# An antibody Fv against an unannotated bacterial protein

The target is an unannotated protein from bacteria, possibly a single domain of it.

Target sequence: MSELDITVKDVSGAQRQEVTVPGNAAALKIIAALVNQMNLPVNSPDNTPMSYKFHHEETGRQIKDEMTLLEAGVSNGDSLRLVPEIVAG

Starting Fv, numbered sequentially along each chain: VH: DVQLQESGPSLVKPSQTLSLTCSVTGDSVGSGLWSWIRKFPGNRLEYMGYVFSSGNTYYNPSLKSRISITRDTSKNQYYLDLNSVTTEDTATYYCANLREDYWGQGTLVTVSA VL: DIVLTQSPATLSVTPGNSVSLSCRASQSVLLNLHWYQQKSHESPRLLIKFISTLASGIPSRFSGSGSGTDFTLSINSVETEDFGMYFCQQRPGRLTTFGGGTKLEIK

Predicted complex (target, then binder):
């Protein structure tokens, strides 16, 4: 129904995956699954926790965790980059 | 620069298979989503389907099982096969990558006895 | 499938005047509503993405608006190079659909 075929890249571009994801699921849920599946680090080298955000290459925008991909304007064939952020605290 | 070029027959008889090739330069068909789109007489556009870098394909349900889209990454080409054509399949056929707004110049295919 | 209905089918305009083209969706549309232009003997090109965002290199006389099921492409002060076909397009997942098109022609 609302599935999307997309490319997901890590921040360096060294890891990329072509995935089918639900376009009506919140970005946070999709990110959590991909971080696990791609074995991305959840701590920085100095053991500070990190979270990941989607950066939508075609709009140039970061997708809010609570938005669905469709709400954020992601379409079939688009690229999303997983960009780590240091969690304050 | 990226260029897409359609090639194939301009005339096909009813009941035959229409086969077209899209040759791509400047980008790899192994990456991204590569589509076929046609324009009928009367200027109506119809999205036919795609092949994605994963190998996944999607076909417009209106074409049912008549359509096949394949690719050859070593030649950097992708293909359209449309089986059992009728005069209603007369159209200008475009290969395209919609996300990048890349389009071929289009090729007119006439289905006629 | 979502049907996109464009009106009018043909719009005649004198260069210098402004026009509005309508696209109506059979179901509510989120953000993935786009507009394409196709001039005679050319391939389509993207004009407006995401309802209202101009594609790269598109003149500011073009604008898009709308929400829900009703969308409008506006051309302020039509120029002679603007004549041709205009299509709306929606991508609600793997499915891509085009409207029936509006032909913009010289009056």
């Amino acid at each position: 129904m609302s599935e999307l075929d997309i490319t997901v890249k890590d921040v360096s571009g060294a890891q990329r995956q072509e995935v089918t994801v639900p376009g009506n699921a919140a970005a946070l849920k999709i990110i959590a699954a991909l971080v696990n599946q791609m074995n991305l680090p959840v701590n920085s080298p100095d053991n500070t926790p990190m979270s990941y955000k989607f950066h939508h290459e075609e709009t140039g925008r970061q997708i809010k965790d609570e938005m669905t991909l469709l709400e954020a304007g992601v379409s079939n064939g688009d690229s999303l980059r997983l960009v780590p952020e240091i969690v304050a605290g | 620069d990226v260029q897409l070029q359609e090639s194939g027959p301009s005339l096909v008889k009813p009941s035959q298979t229409l086969s077209l090739t899209c040759s791509v330069t400047g980008d790899s068909v192994g990456s991204g989503l590569w589509s076929w789109i046609r324009k009928f007489p009367g200027n109506r556009l119809e999205y036919m389907g795609y092949v994605f870098s994963s190998g996944n394909t999607y076909y417009n349900p209106s074409l049912k099982s008549r359509i096949s889209i394949t690719r050859d990454t070593s030649k950097n080409q992708y293909y359209l096969d449309l089986n059992s054509v009728t005069t209603e399949d007369t159209a200008t056929y475009y290969c395209a990558n919609l996300r990048e707004d890349y389009w071929g110049q289009g090729t007119l295919v006439t289905v006629s006895a | 499938d979502i049907v996109l209905t464009q009106s009018p089918a043909t719009l005649s305009v004198t260069p210098g005047n402004s026009v509005s083209l309508s696209c109506r969706a059979s179901q509510s549309v989120l953000l993935n509503l786009h507009w394409y232009q196709q001039k005679s003997h050319e391939s389509p090109r993207l004009l407006i993405k995401f309802i209202s965002t101009l594609a790269s290199g598109i003149p500011s006389r073009f604008s898009g608006s709308g929400s829900g099921t009703d969308f409008t492409l506006s051309i302020n002060s039509v120029e002679t190079e603007d004549f041709g076909m205009y299509f709306c397009q929606q991508r609600p997942g793997r499915l891509t659909t085009f409207g029936g098109g509006t032909k913009l022609e010289i009056k």

Every structure and outcome here is a computed prediction, and none comes from measurement.

## CDR-H2 and the VL loops

VH Ser54 rests against target Glu18, while VL Asn32 hydrogen-bonds to target Ser75 and the Val74 backbone. Is VH Ser54Trp + VL Asn32Phe a better, worse or equivalent binder?

Result: a worse binder, by prediction. No reliable pose emerges. Both mutations replace small polar side chains with bulky rings, and either could be responsible.

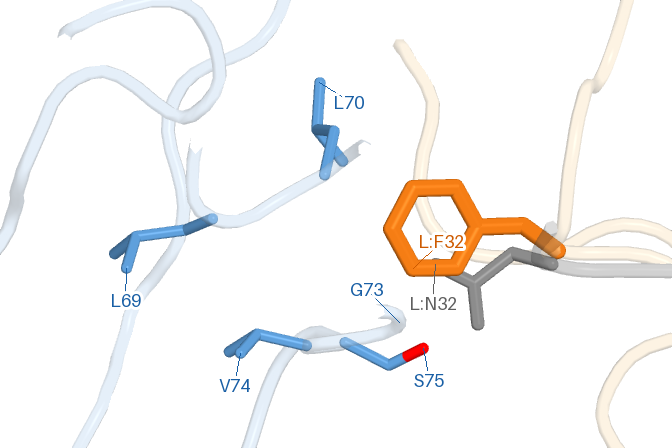
VL Asn32Phe overlaid on the earlier pose near target Val74 and Ser75, with the old side chain gray, the new one orange and the target blue. Throughout, dashed lines are the polar contacts of just the one model drawn; the text counts only contacts that most of the models share.

In CDR-L3, VL Gly93 grazes the target's N-terminal stretch, and VL Arg94 forms salt bridges with target Glu3 and Asp5. Does VL Gly93Arg + Arg94Glu raise, lower or preserve binding?

Result: it sharply lowers predicted binding. The model finds no convincing pose. Glutamate facing these carboxylates probably turns attraction into repulsion, though the new arginine may contribute.

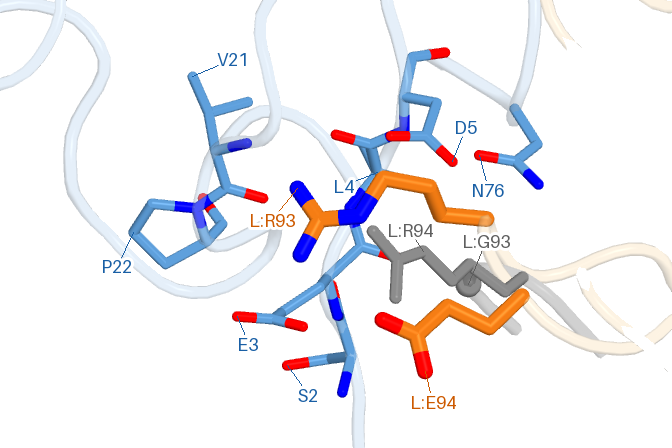
VL Gly93Arg + Arg94Glu overlaid on the earlier pose near target Glu3 and Asp5.

VH Phe52 lies against target Asp5, Ile6 and Glu18. Does VH Phe52Leu strengthen the binder's hold?

Result: no, predicted binding gets much weaker. Again the pose is uncertain. Leucine is also hydrophobic, so the ring's broad, flat shape is probably what suits these target strands.

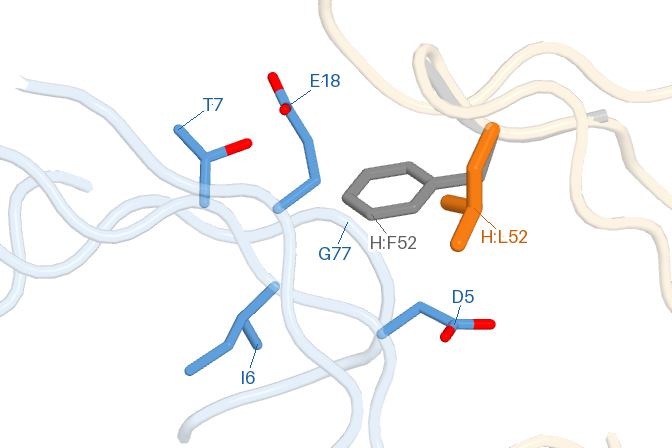
VH Phe52Leu overlaid on the earlier pose near target Asp5, Ile6 and Glu18.

## CDR-H3 and CDR-L1

VH Arg99 touches target Ser75 and Gly77 and pairs with Asp78; VL Asn32 bonds to the same target loop. With VH Arg99Lys + VL Asn32His, does binding drop?

Result: no, it is predicted to climb, and this variant becomes the incumbent. VH Lys99 hydrogen-bonds to target Ser79, while VL His32 lies against target Ser75 and bonds to Asp78. Histidine may help by offering both a ring and hydrogen bonds, but the credit belongs to the pair.

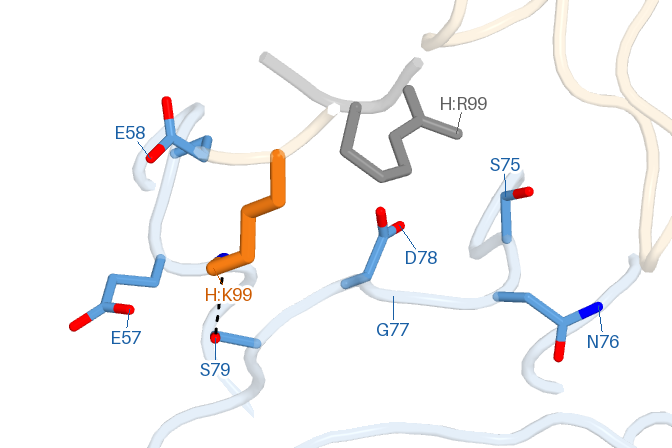
VH Arg99Lys beside target Asp78 and Ser79.

VL Leu31 now contacts target His56, Arg61 and Gly73, and VL Arg94 retains its salt bridges. Is VL Leu31Thr + Arg94Lys better, worse or equivalent?

Result: equivalent in predicted binding, so the incumbent stays. In a shifted pose, VL Thr31 only brushes target Leu70, but VL Lys94 still pairs with target Glu3 and Asp5. Positive charge there seems to matter more than which residue supplies it.

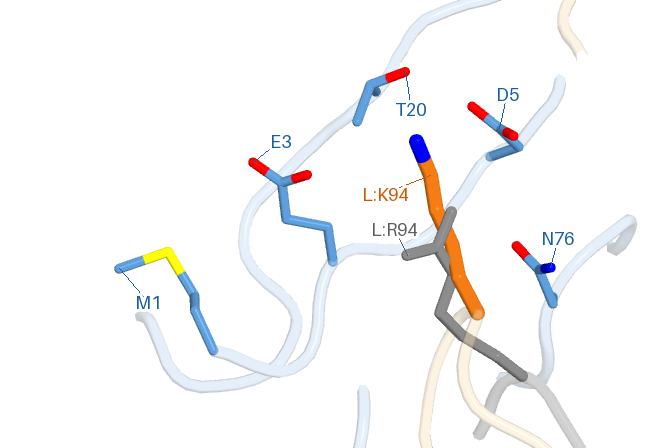
VL Arg94Lys beside target Glu3 and Asp5.

## CDR-H1 and CDR-H2

VH Ser31 hydrogen-bonds to target Glu18, and VH Asn56 to target Asp5. Does VH Ser31Leu + Asn56Leu raise, lower or preserve binding?

Result: it preserves predicted binding, and neither mutation is kept. Both leucines make only glancing contact. As the pose shifts, VH Ser54 picks up bonds to target Glu18, which may offset the losses.

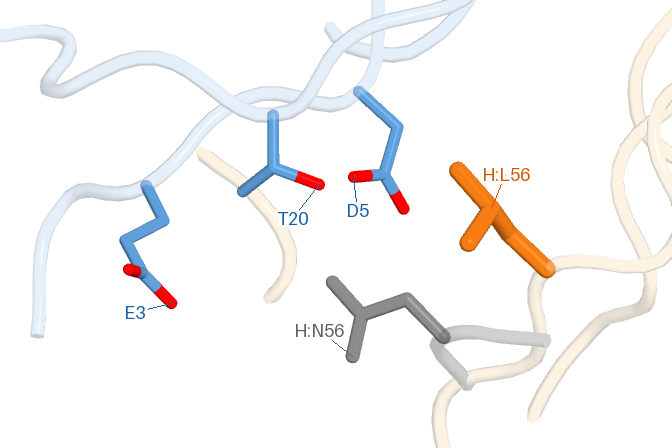
VH Asn56Leu near target Asp5 and Thr20.

The backbone of VH Gly32 bonds to target Glu18, and VH Leu33 covers target Asn76 and Gly77. Does VH Gly32Lys + Leu33Asp tighten the hold?

Result: no, the modelled hold is far weaker. No dependable pose results. Aspartate may be costly to bury against an acidic target, or lysine may not fit in glycine's place.

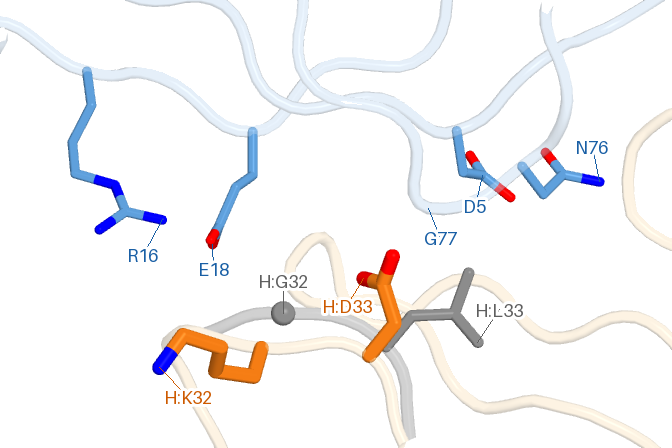
VH Gly32Lys + Leu33Asp overlaid on the earlier pose near target Glu18, Asn76 and Gly77.

## CDR-L3 and CDR-L1

In the incumbent, VL Gly93 hydrogen-bonds through its backbone to target Ser75 and Asn76. With VL Gly93Arg alone, does binding drop?

Result: yes, the prediction is a drop. The pose moves, those bonds disappear, and the arginine merely skims the target. Glycine probably lets the backbone approach closely. The earlier pairing with VL Arg94Glu cost more, hinting that charge reversal added harm, although the background differed.

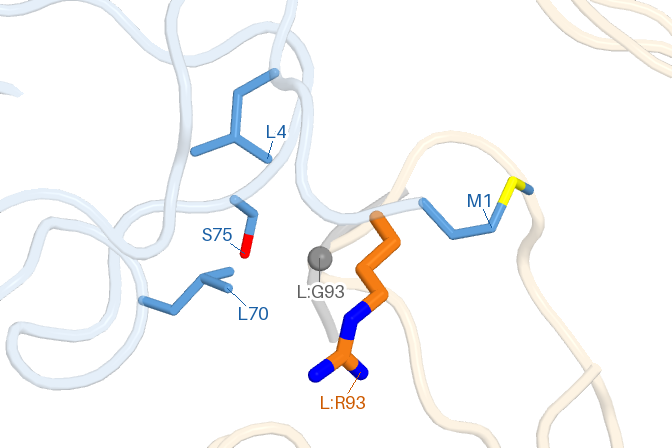
VL Gly93Arg near target Leu4, Leu70 and Ser75.

VL Leu31 still sits against target His56, Arg61 and Gly73. Is VL Leu31Ile better, worse or equivalent?

Result: a better binder, as modelled, and the new incumbent. Of those contacts, isoleucine keeps only Gly73. The pose shifts, bringing VH Phe52 onto target Gly77, VH Ser54 onto Glu18 and VH Lys99 onto Glu58, while some hydrogen bonds are lost. Local contacts do not explain the gain; better overall seating might.

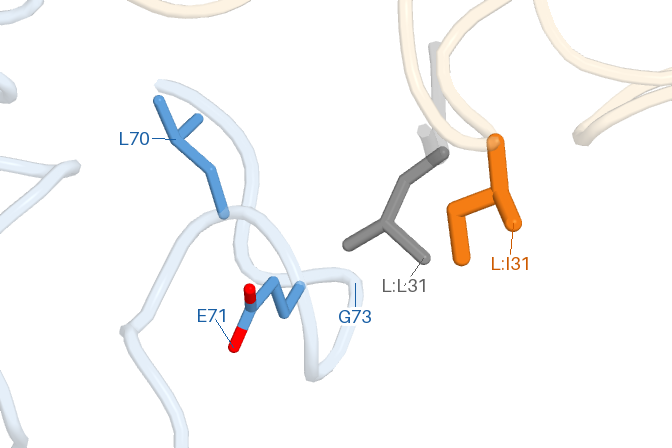
VL Leu31Ile near target Leu70 and Gly73, with the old binder overlaid on the new pose.

VL Pro92 hardly reaches target Met1, Ser2 and Leu70. Does VL Pro92His raise, lower or preserve binding?

Result: it raises predicted binding and joins the incumbent. Histidine hydrogen-bonds to target Ser2 and leans on Leu70, while VH Ser54 gains bonds to target Glu18. The larger side chain plausibly fills space that proline left unused.

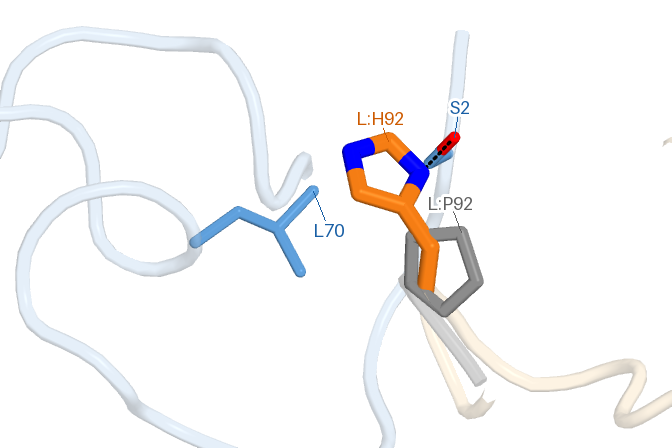
VL Pro92His beside target Ser2 and Leu70.

VH Leu33 touches target Asn76, and VL Leu30 meets the target's helical Leu70 and Glu71. Does VH Leu33Ile + VL Leu30Tyr strengthen the hold?

Result: no, computed binding gets weaker. VH Ile33 keeps target Asn76 and adds Gly77, but VL Tyr30 loses target Leu70, and VL His92 loses its bond to Ser2. Poorer fit around the helix is a plausible cause, though neither mutation is tested alone.

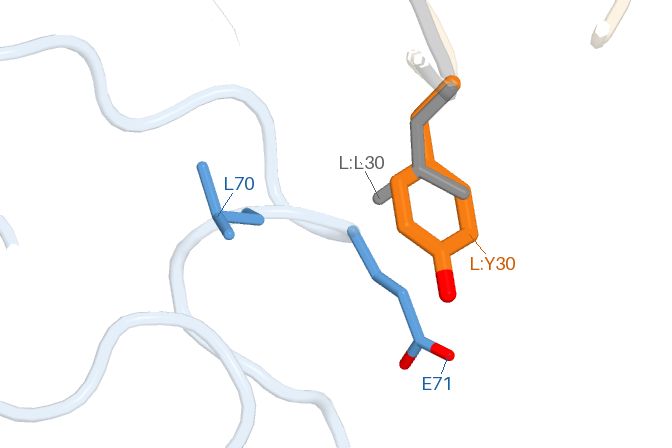
VL Leu30Tyr beside target Leu70 and Glu71.

VL His32 now lies against target Leu70 and Gly73 and bonds to the Leu70 backbone. With VL His32Ala, does binding drop?

Result: yes, predicted binding drops steeply. The model cannot place the binder with confidence. Alanine offers neither bulk nor a side-chain hydrogen bond. Since phenylalanine also appeared in a weaker variant, polarity may matter alongside size.

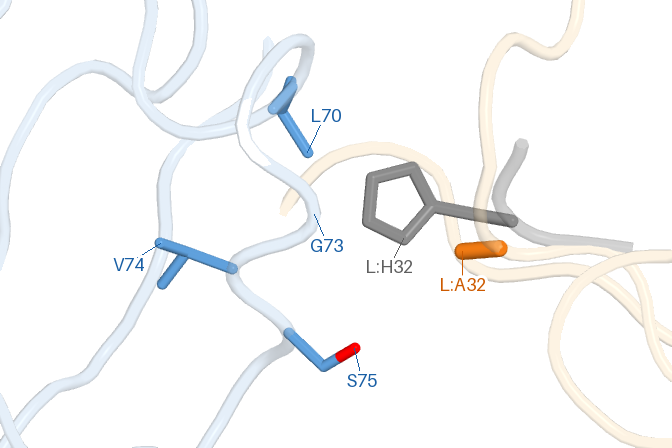
VL His32Ala overlaid on the earlier pose near target Leu70 and Gly73.

## CDR-H2, CDR-L2 and CDR-L3

VH Phe52 spans target Asp5, Ile6, Glu18 and Gly77, and VH Ser54 bonds to Glu18. Is VH Phe52Tyr + Ser54Asp better, worse or equivalent?

Result: equivalent, by prediction, leaving the incumbent in place. Tyrosine keeps the ring's contacts and adds hydrogen bonds to target Thr7. Aspartate keeps a backbone bond to target Glu18 but brings like charges together. A gain and a penalty may be cancelling.

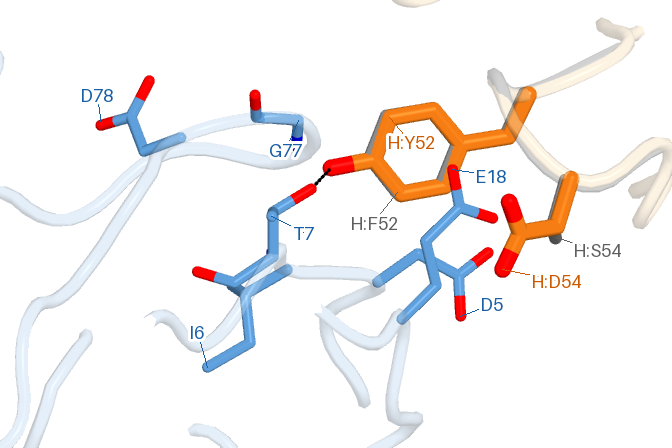
VH Phe52Tyr + Ser54Asp near target Asp5, Thr7 and Glu18.

VH Phe52 has those same contacts, whereas VL Phe50 only grazes target Gly73 and Ser75. Does VH Phe52Ala + VL Phe50Leu raise, lower or preserve binding?

Result: it lowers modelled binding. VL Leu50 remains peripheral, VH Ala52 scarcely reaches target Glu18, and VH Lys99 loses its salt bridge to target Asp78. Losing the VH ring is the likelier cause. The contacts do not explain why VH Phe52Leu cost more in the starting design.

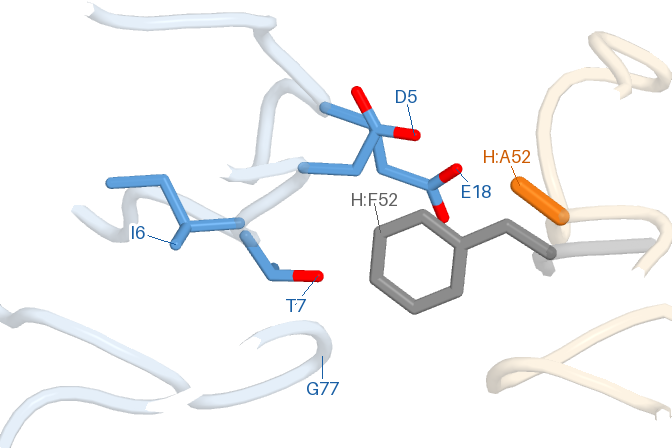
VH Phe52Ala near target Asp5, Ile6, Glu18 and Gly77.

VL His92 bonds to target Ser2 and rests on Leu70. Does VL His92Tyr strengthen the hold?

Result: no, predicted binding stays roughly where it was, and histidine remains. Tyrosine keeps the Leu70 contact without the Ser2 bond, suggesting that packing is the more important job here.

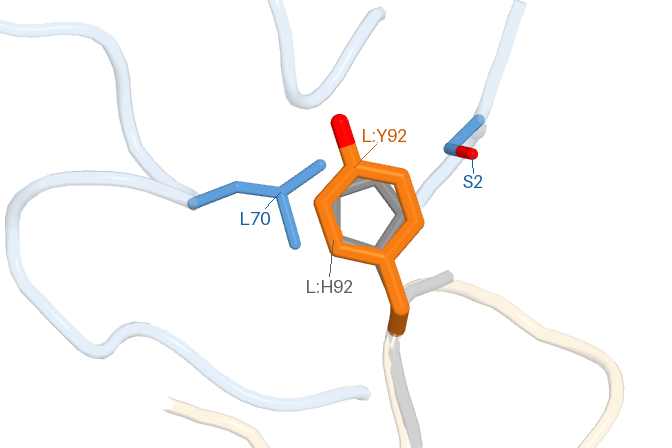
VL His92Tyr near target Ser2 and Leu70.

## The whole interface

The best design carries VH Arg99Lys + VL Leu31Ile + VL Asn32His + VL Pro92His. It is predicted to bind far better than the start, with a confidently modelled interface.

Final sequence: VH: DVQLQESGPSLVKPSQTLSLTCSVTGDSVGSGLWSWIRKFPGNRLEYMGYVFSSGNTYYNPSLKSRISITRDTSKNQYYLDLNSVTTEDTATYYCANLKEDYWGQGTLVTVSA VL: DIVLTQSPATLSVTPGNSVSLSCRASQSVLIHLHWYQQKSHESPRLLIKFISTLASGIPSRFSGSGSGTDFTLSINSVETEDFGMYFCQQRHGRLTTFGGGTKLEIK

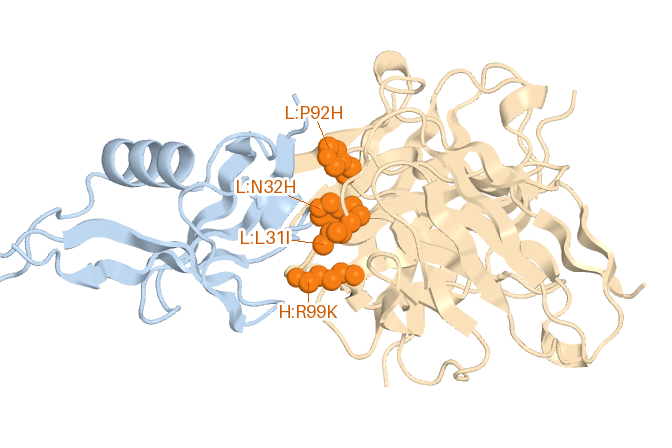
The final complex, with the target pale blue, the binder pale orange and the changed side chains as orange spheres.

What does this target want? Along its strands, the predictions favor an aromatic ring at VH 52 and a positive charge at VL 94, facing target Glu3 and Asp5. VH Ser53 and Ser54 supply hydrogen bonds to target Glu18.

At target Asn76, the best model uses VH Leu33 and Tyr50, and the predictions favor keeping glycine at nearby VL 93. VH Lys99 pairs with target Glu58 and Asp78. Around target Leu70 and Gly73, the favored set is VL Leu30, Ile31, a hydrogen-bonding His32, and histidine or tyrosine at VL 92.

The predictions argue against removing the ring at VH 52, shrinking VL 32 to alanine, or putting arginine at VL 93. Acidic residues at VL 94 or VH 33 also look risky, though each is tested only alongside another mutation.